The target is a GPW/gp25 family protein from Campylobacterales, possibly one domain of a longer chain: MTLAARIIRILTTKLGERVGMPTYGSELYKLRDRALTPETRLLFTKYCKEAIERWEDVSVSSAKIKSFDAKSGKFSFLITLDDGETIEGAA

The starting binder is an antibody Fv with a heavy chain (HC) and a light chain (LC), each numbered sequentially from its first residue: VH: EVQLLQSGAELVRPGALVKLSCKASGFTTTKIEIHWVKQRPEQGLEWFGWINLGKGPSIYDPKFQGKASITADTSSNTAYLQLSSLTSEDTAVYYCAGGTPVSDDEDYWGQGTSVTVSS VL: DVLMTQTPLSLPVSLGDQASISCRSSQSLRVSESLNFLEWYLQKPGQSPKLLIYKASNRGSGVPDRFSGSGSGTDFTLKISRVEAEDLGVYYCFQELQDPLTFGGGTKLEIK

A model of the two together, with the target as the first chain:
């Protein structure tokens, strides 16, 4: 499984959702239905960084919301790692 | 050199239990995701579970619950696959595979462990 | 579960021919505009599988330029522009979008 796929799986899994892995996943679900304020954007970055760095041996330099897709209710986002690698996705 | 080294072939009887190992060697991190793949004779590949070596308890496909148990020993960077209540359906080669720790363009597969269940 | 359907099951070719293998998923594997969680593997006789293509179209490390992947959503294709003897074996597509992760049934590339 590619690093990009593992990162997306972490971000799209709710904390506690996987039996036996209480720290696997992210808190991004807590931002659903919130306005895209500066606070919400900072929390998005924090939750992505915490979730990814807990389970992968990488450092996240930025995690930004690109847009909100009203049809899916998902954030479109860009994750940038310290080595410059980028991952686009939706969660 | 980064590699996954699997334990040797097993010849076992129906109803027995077998524990297979997959040792991660040459990795610079303990955050290694190990997947298990089954291949029956002359048949395709079937994924059935994964574990993170550095982070604790196993996760597997619900259809293999009760048949397979995936565990790890962080101190030795070794994943284990335990198969119970063996039948002829469990005769297969079992591979462990890891994704690339820092890039998407490489994968690592063990050499496979042959398990033969015969009466 | 995501069902992965490969065609053909067997593909006899002459050396130097172009080969084309199709993979269709029961659900979209598209995560974003350009990101599809689809891989291609080659398993040569008596060997472990080896990565050929990741993210639908990117060649793995050391994979020759004659291999190319294309497609998006539910329809994907692996092409070999000039088949060589070392390309013989069974080709698998693989989805990494959701558990259980699933392989296609395989396509055996063989000399006719």
């Amino acid at each position: 499984m590619t690093l990009a796929a593992r990162i997306i799986r972490i971000l799209t899994t709710k904390l506690g959702e996987r039996v036996g892995m209480p720290t696997y996943g992210s808190e991004l679900y807590k931002l659903r239905d919130r306005a895209l304020t500066p606070e919400t954007r900072l929390l998005f970055t924090k939750y992505c960084k915490e979730a990814i760095e807990r389970w992968e041996d990488v450092s996240v330099s930025s995690a930004k919301i690109k847009s909100f897709d009203a049809k899916s209710g998902k954030f479109s986002f860009l994750i940038t790692l310290d080595d410059g690698e980028t991952i686009e996705g939706a969660a | 050199e980064v590699q996954l080294l699997q334990s040797g072939a097993e010849l076992v009887r129906p109803g027995a239990l077998v524990k297979l190992s997959c040792k991660a060697s040459g990795f610079t991190t303990t955050k290694i995701e190990i997947h298990w793949v089954k291949q029956r004779p002359e048949q395709g590949l079937e994924w059935f579970g994964w574990i993170n070596l550095g982070k604790g308890p196993s996760i597997y496909d619900p259809k293999f619950q009760g048949k397979a148990s995936i565990t790890a020993d962080t101190s030795s960077n070794t994943a284990y696959l335990q198969l119970s209540s063996l039948t002829s359906e469990d005769t297969a080669v079992y591979y462990c595979a890891g994704g690339t720790p820092v890039s998407d363009d490489e994968d690592y597969w063990g050499q496979g462990t042959s398990v033969t269940v015969s009466s | 579960d995501v069902l992965m359907t490969q065609t053909p099951l067997s593909l006899p070719v002459s050396l130097g021919d172009q080969a084309s293998i199709s993979c269709r998923s029961s659900q979209s594997l598209r995560v974003s505009e350009s990101l599809n969680f689809l891989e291609w593997y080659l398993q040569k006789p008596g060997q472990s599988p080896k990565l050929l293509i990741y993210k639908a179209s990117n060649r793995g490390s050391g994979v020759p330029d004659r291999f190319s992947g294309s497609g998006s959503g539910t329809d994907f294709t692996l092409k070999i522009s000039r088949v060589e003897a070392e390309d013989l074996g069974v080709y698998y597509c693989f989805q990494e979008l959701q558990d259980p992760l699933t392989f296609g049934g395989g396509t055996k590339l063989e000399i006719k």

The structures and outcomes described here all come from a structure prediction model, and no experiment has confirmed them.

### HC P101S

Computed scoring of HC P101S against the target placed it below the reference, here the starting design, which was retained. HC Pro101, in CDR-H3, had made only marginal contact with target Arg6 and Val58. Ser101 did little more, grazing Leu3, Arg6, Glu56, Asp57 and Val58. Elsewhere, HC Lys31 gained a hydrogen bond to the backbone of Glu56, while HC Trp50 lost its packing against Arg9. Serine can form hydrogen bonds through its side chain, but none to the target appeared here, which may be why it brought no benefit. The contacts do not fully explain the decline.

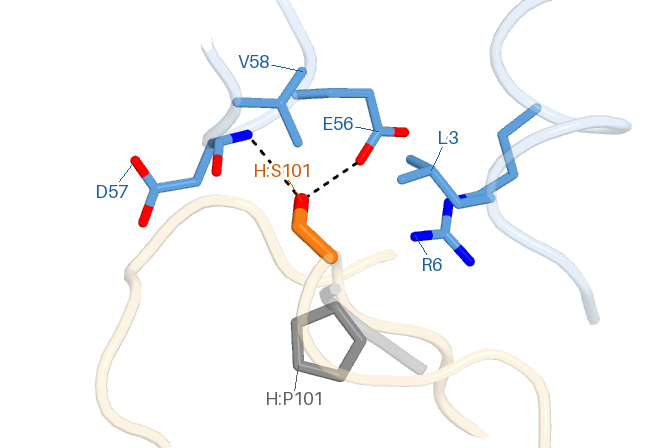
HC P101S, with the old side chain in gray, the new one in orange and target residues Leu3, Arg6, Glu56, Asp57 and Val58 in blue. These views use one predicted model apiece and draw its polar contacts as dashes; some don't hold up in repeat predictions, and the text doesn't count them.

### LC Y54L

Judged against the reference, the LC Y54L mutant's predicted hold on the target was neither firmer nor looser, and the reference stood. LC Tyr54 is a framework residue that packed against target Thr2, and Leu54 did the same. HC Thr29 lost its hydrogen bond to Asp57 and HC Lys55 its bond to the backbone of Arg54, while HC Lys31 gained packing on Trp55. A plausible reading is that this site needed only some nonpolar surface beside Thr2, which either residue supplies.

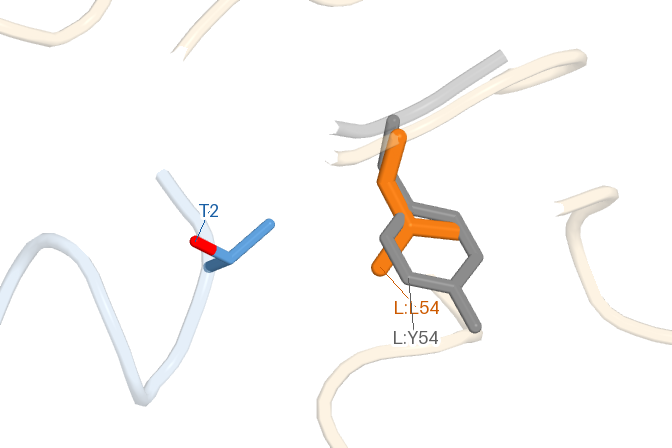
LC Y54L beside target residue Thr2.

### HC W50E

With HC W50E in place, the binder was predicted to bind the target less readily, so the reference was kept. HC Trp50, in CDR-H2, had lain against target Arg9, Met21 and Tyr24. The model could not place Glu50 with confidence, so its contacts are unknown. The likely cause is the loss of a large aromatic surface: glutamate is smaller and charged, and poorly suited to covering Met21 and Tyr24.

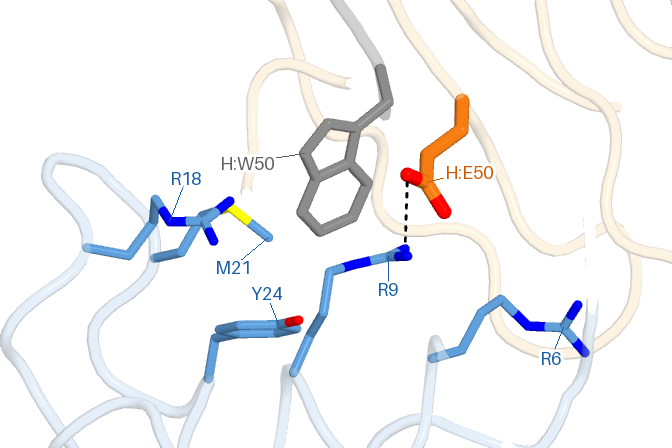
HC W50E near target residues Arg6, Arg9, Arg18, Met21 and Tyr24.

### HC E33Y

Computed scoring of HC E33Y against the target placed it level with the reference, which was not replaced. HC Glu33, in CDR-H1, had packed on target Arg6 and formed a salt bridge with Arg9, although it sat close to the like charge of Glu56. Tyr33 kept the Arg6 contact, packed on Glu56, and hydrogen-bonded to Glu56 and to the backbone of Trp55. HC Trp50 meanwhile exchanged packing on Arg9 for packing on Trp55. The new hydrogen bonds probably offset the lost salt bridge.

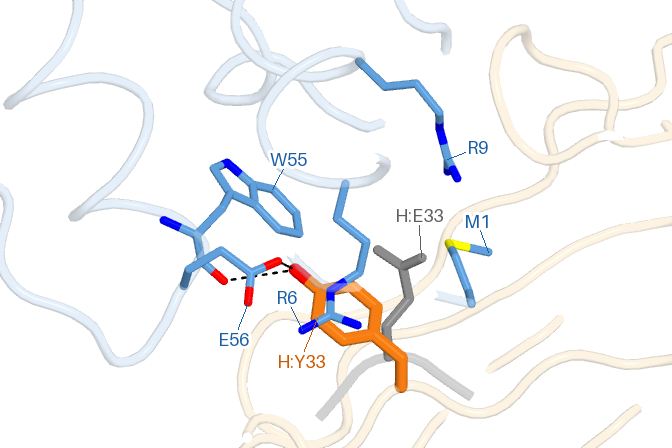
HC E33Y with target residues Met1, Arg6, Arg9, Trp55 and Glu56.

### LC F37L

Judged against the reference, the LC F37L mutant's predicted hold on the target was firmer, and it became the new reference. LC Phe37, in CDR-L1, had packed on target Ala4, Ala5 and Ile8, whereas Leu37 touched only Ala5. The gains came from its neighbors: LC Val31 packed on Ile8 and Gly89, and the side chain of LC Ser32 hydrogen-bonded to the backbone of Glu88. The smaller leucine may have let the rest of the loop settle better against the target.

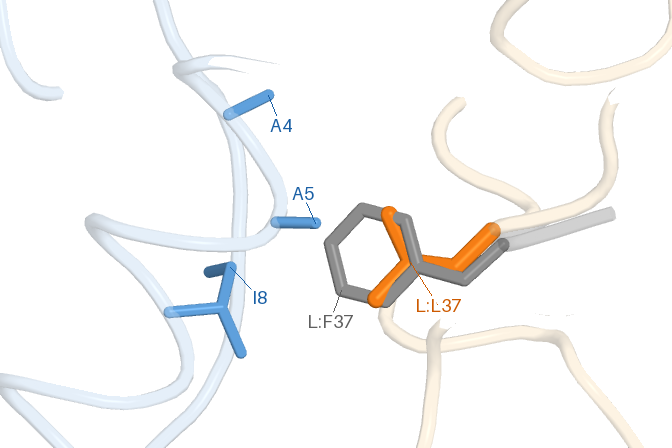
LC F37L with target residues Ala4, Ala5 and Ile8.

### HC E33L

With HC E33L added to the LC Leu37 reference, the binder was predicted to bind the target far less readily, and the substitution was dropped. HC Glu33 still offered its salt bridge to target Arg9 and its packing on Arg6. Leu33 had no reliable modelled position. Leucine can form neither a salt bridge nor a side-chain hydrogen bond, which probably matters between Arg9 and Glu56; tyrosine, tolerated here earlier, can at least hydrogen-bond.

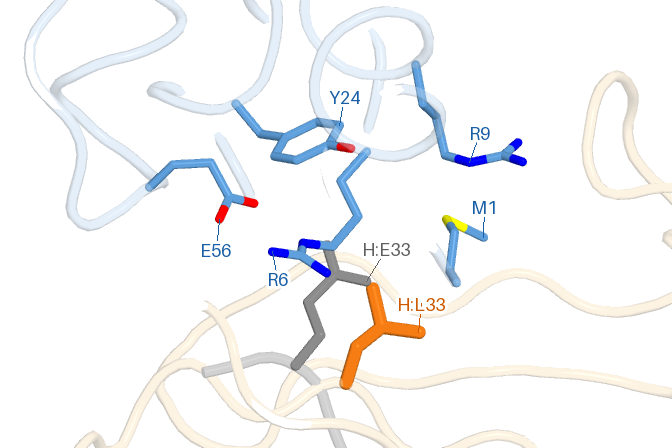
HC E33L near target residues Met1, Arg6, Arg9, Tyr24 and Glu56.

### LC L37Y

Computed scoring of LC L37Y against the target placed it far below the reference, which kept Leu37. That leucine packed on target Ala5, and the position of Tyr37 could not be predicted with confidence. Size offers a tentative explanation, since both aromatic residues tried here ranked beneath leucine. Tyrosine also brings a polar hydroxyl to a patch lined by alanines and Ile8.

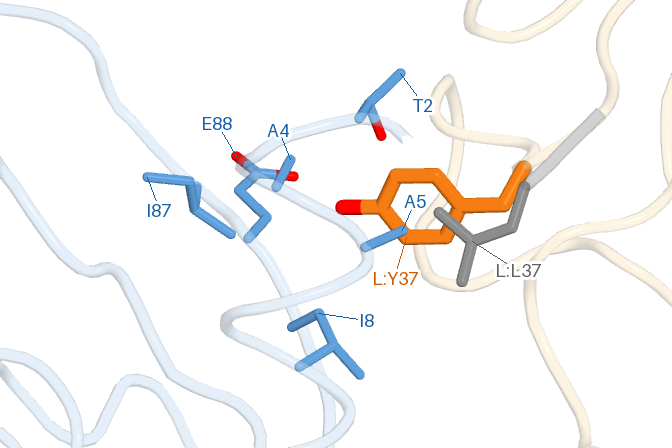
LC L37Y near target residues Thr2, Ala4, Ala5, Ile8, Ile87 and Glu88.

### HC D104Y

Judged against the reference, the HC D104Y mutant's predicted hold on the target was looser, and it was not carried forward. HC Asp104, in CDR-H3, had packed on target Thr2 and used its side chain to hydrogen-bond to the backbone of Leu3 and Ala4, despite the nearby like charge of Glu85. Tyr104 packed on Leu3, Leu81, Asp83 and Glu85 and hydrogen-bonded to Asp83. LC Glu96 also lost its hydrogen bond to the side chain of Thr2. The wider contact of tyrosine apparently did not repay the lost backbone hydrogen bonds.

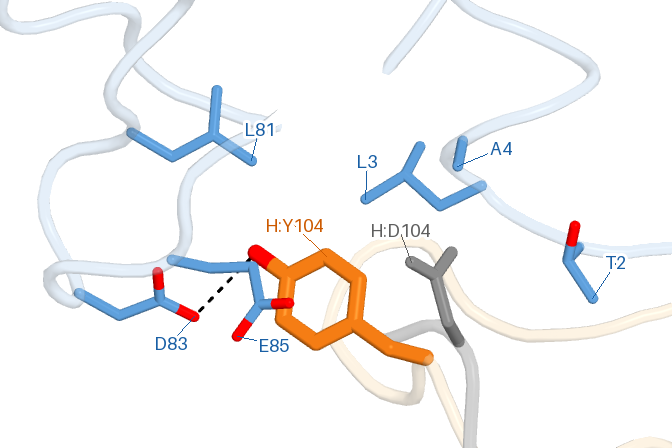
HC D104Y with target residues Thr2, Leu3, Ala4, Leu81, Asp83 and Glu85.

### HC P101S with LC Leu37

With HC P101S made again, now alongside LC Leu37, the binder was predicted to bind the target more readily, and this mutant became the reference. HC Pro101 had again made only slight contact, near target Leu3, Arg6, Glu56 and Val58. This time Ser101 hydrogen-bonded to Glu56 and to the backbone of Asp57, and packed on Asp57. These bonds, absent when the same substitution was made in the starting design, probably account for the different result.

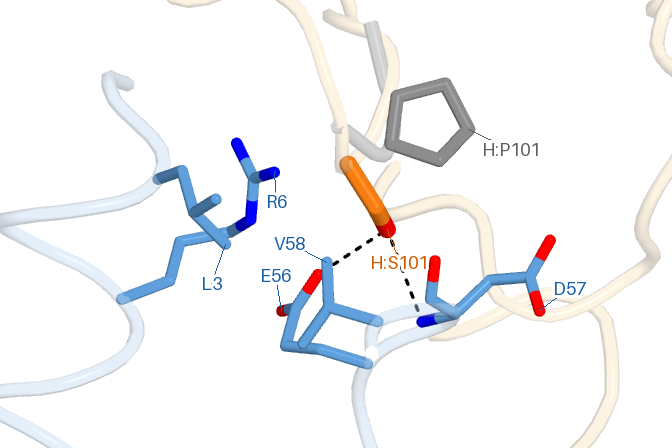
HC P101S in the LC Leu37 background, with target residues Leu3, Arg6, Glu56, Asp57 and Val58.

### LC D99E

Computed scoring of LC D99E against the target placed it above the reference, and it was carried forward. LC Asp99, in CDR-L3, had formed a salt bridge with target Arg18 in the starting design but only grazed it in the current reference. Glu99 formed salt bridges with both Arg9 and Arg18, while LC Tyr54 lost its packing on Thr2. Glutamate has the same charge as aspartate on a longer side chain, which may have allowed it to engage both arginines.

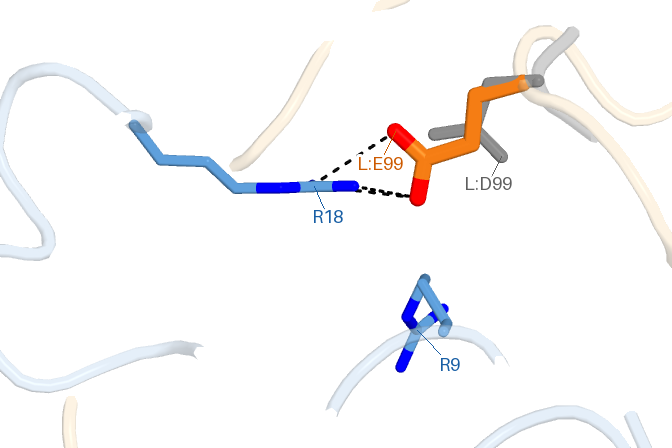
LC D99E with target residues Arg9 and Arg18.

### LC L101G

Judged against the reference, the LC L101G mutant's predicted hold on the target was much looser, and the reference was retained. LC Leu101, in CDR-L3, had packed on target Met1; Gly101 made no lasting contact. Nearby, LC Glu96 lost its hydrogen bonds to Thr2 and its packing on Ala5, although LC Glu39 gained hydrogen bonds to Thr2. Glycine has no side chain with which to cover Met1, a probable contributor to the decline.

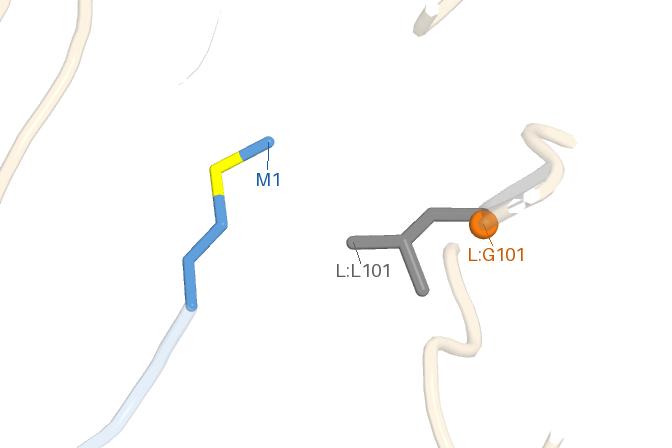
LC L101G beside target residue Met1.

### LC S34E

With LC S34E in place, the binder was predicted to bind the target less readily, so Ser34 stayed. This CDR-L1 serine had hydrogen-bonded to target Glu88, whereas Glu34 kept no stable contact with the target. HC Lys31 also lost its packing on Trp55, while HC Thr29 regained a hydrogen bond to Asp57. Glutamate is larger than serine and carries the same charge as Glu88, so it was probably a poor replacement.

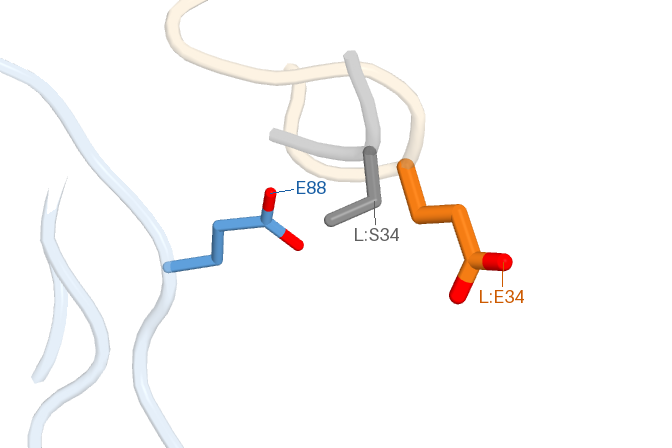
LC S34E near target residue Glu88.

### LC E96K

Computed scoring of LC E96K against the target placed it far below the reference, which was unchanged. LC Glu96, in CDR-L3, had packed on target Met1, Thr2 and Ala5 and hydrogen-bonded to both the backbone and the side chain of Thr2. The model gave no dependable placement for Lys96. Lysine reverses the charge and lacks the carboxylate, so it probably could not reproduce those hydrogen bonds.

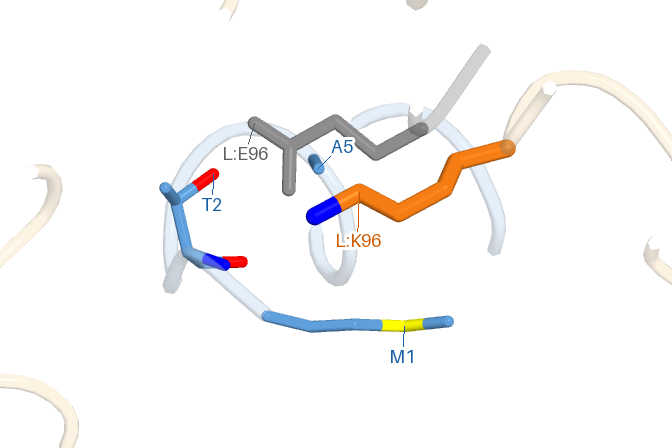
LC E96K near target residues Met1, Thr2 and Ala5.

### LC S32R

Judged against the reference, the LC S32R mutant's predicted hold on the target was much looser, and it was set aside. LC Ser32, in CDR-L1, had packed on target Glu88 and Gly89 and hydrogen-bonded to the backbone of Glu88. Arg32 instead packed on Glu88 and formed a salt bridge with it. At the same time, LC Ser34 lost its hydrogen bond to Glu88, and HC Thr100 lost the one its backbone had made to Arg6. Arginine's bulk may have disturbed this closely fitted region, at a cost the salt bridge did not cover.

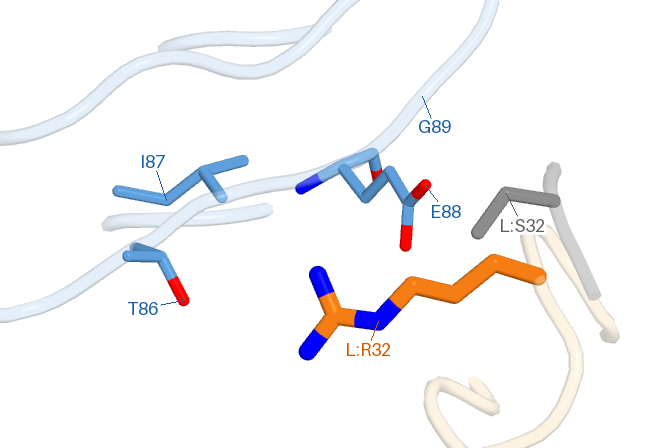
LC S32R with target residues Thr86, Ile87, Glu88 and Gly89.

### HC G56L

With HC G56L in place, the binder was predicted to bind the target as before, and the reference was kept. HC Gly56, in CDR-H2, had only skimmed target Trp55, and Leu56 made no steady contact at all. The position probably lies too far out for a larger nonpolar side chain to help.

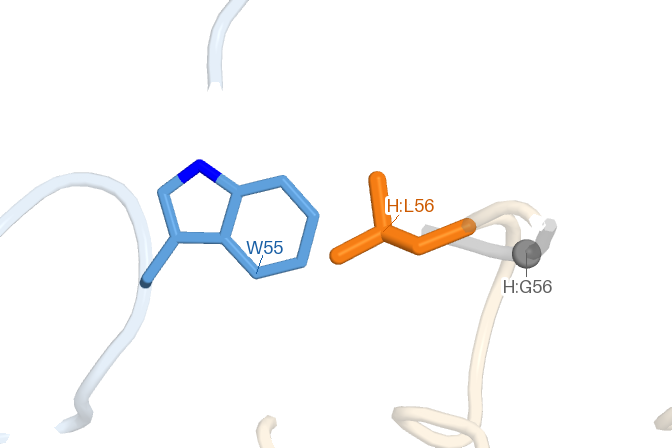
HC G56L near target residue Trp55.

### LC E39H

Computed scoring of LC E39H against the target placed it level with the reference, which remained in force. LC Glu39, in CDR-L1, had packed on target Thr2, and His39 did likewise. The only other change was the loss of HC Lys31 packing on Trp55. Since the Thr2 contact survived the change in side chain, charge at this position probably matters little.

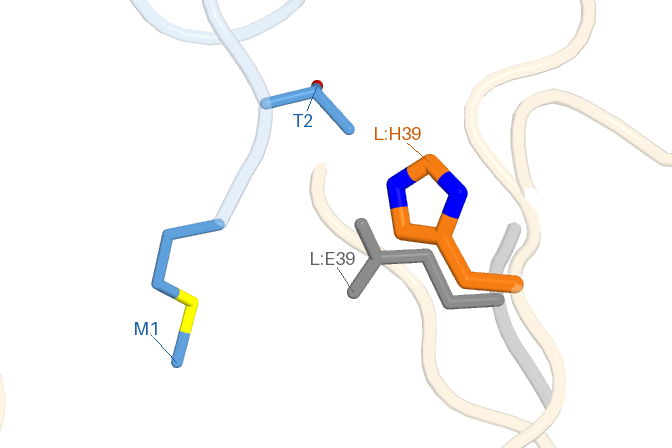
LC E39H with target residues Met1 and Thr2.

### LC S34Y

Judged against the reference, the LC S34Y mutant's predicted hold on the target was looser, and Ser34 was kept. Tyr34 lost the serine's hydrogen bond to target Glu88 and found no steady contact of its own. LC Tyr54 regained packing on Thr2, but HC Lys31 lost its packing on Trp55. Like charge cannot be the cause here, so the bulk shared by tyrosine and glutamate is the likelier common problem.

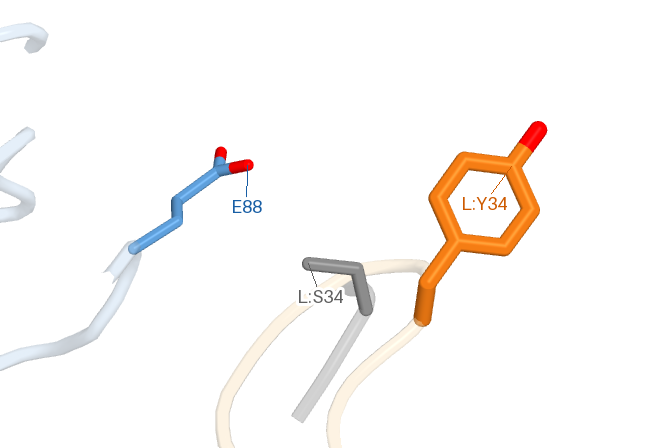
LC S34Y near target residue Glu88.

### The final design

The best design combined LC F37L, HC P101S and LC D99E. It was predicted to bind far better than the starting antibody, with moderate confidence in the modelled interface: VH: EVQLLQSGAELVRPGALVKLSCKASGFTTTKIEIHWVKQRPEQGLEWFGWINLGKGPSIYDPKFQGKASITADTSSNTAYLQLSSLTSEDTAVYYCAGGTSVSDDEDYWGQGTSVTVSS VL: DVLMTQTPLSLPVSLGDQASISCRSSQSLRVSESLNLLEWYLQKPGQSPKLLIYKASNRGSGVPDRFSGSGSGTDFTLKISRVEAEDLGVYYCFQELQEPLTFGGGTKLEIK

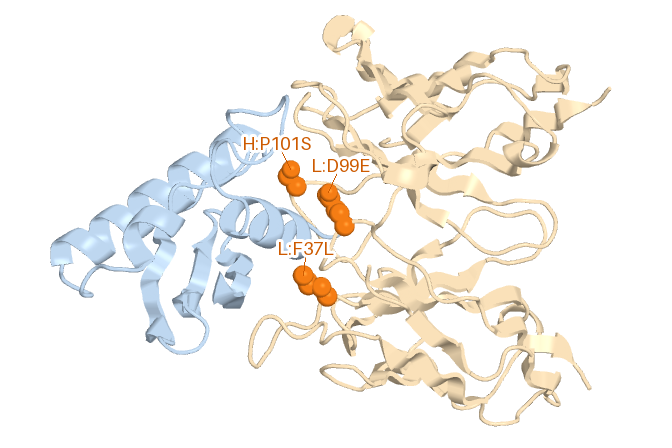
The whole final complex, with the target in pale blue, the binder in pale orange and the side chains that differ from the start as orange spheres.

### What this target wants from a binder

The predictions favor a negatively charged side chain facing target Arg9 and Arg18, with glutamate at LC 99 preferred to aspartate. At HC 33, glutamate and tyrosine were equivalent, but leucine was strongly disfavored, so a polar group seems necessary there. Around Thr2 and Leu3, the predictions favor keeping LC Glu96 and HC Asp104, whose side chains hydrogen-bond to the target backbone.

Nonpolar contacts matter as well. HC Trp50 covers Met21 and Tyr24, and LC Leu101 covers Met1; the single replacement tried at each was unfavorable. At LC 37, beside Ala5, leucine was preferred to phenylalanine and, by a wide margin, to tyrosine.

Along the target strand at Glu88 and Gly89, small serines at LC 32 and LC 34 are favored, and bulky replacements are best avoided, even one that gains a salt bridge. Serine at HC 101 appears useful when it can hydrogen-bond to Glu56 and Asp57, but its benefit was seen only alongside LC Leu37. LC 54, LC 39 and HC 56 tolerated the substitutions tried, so they offer freedom rather than obvious gains.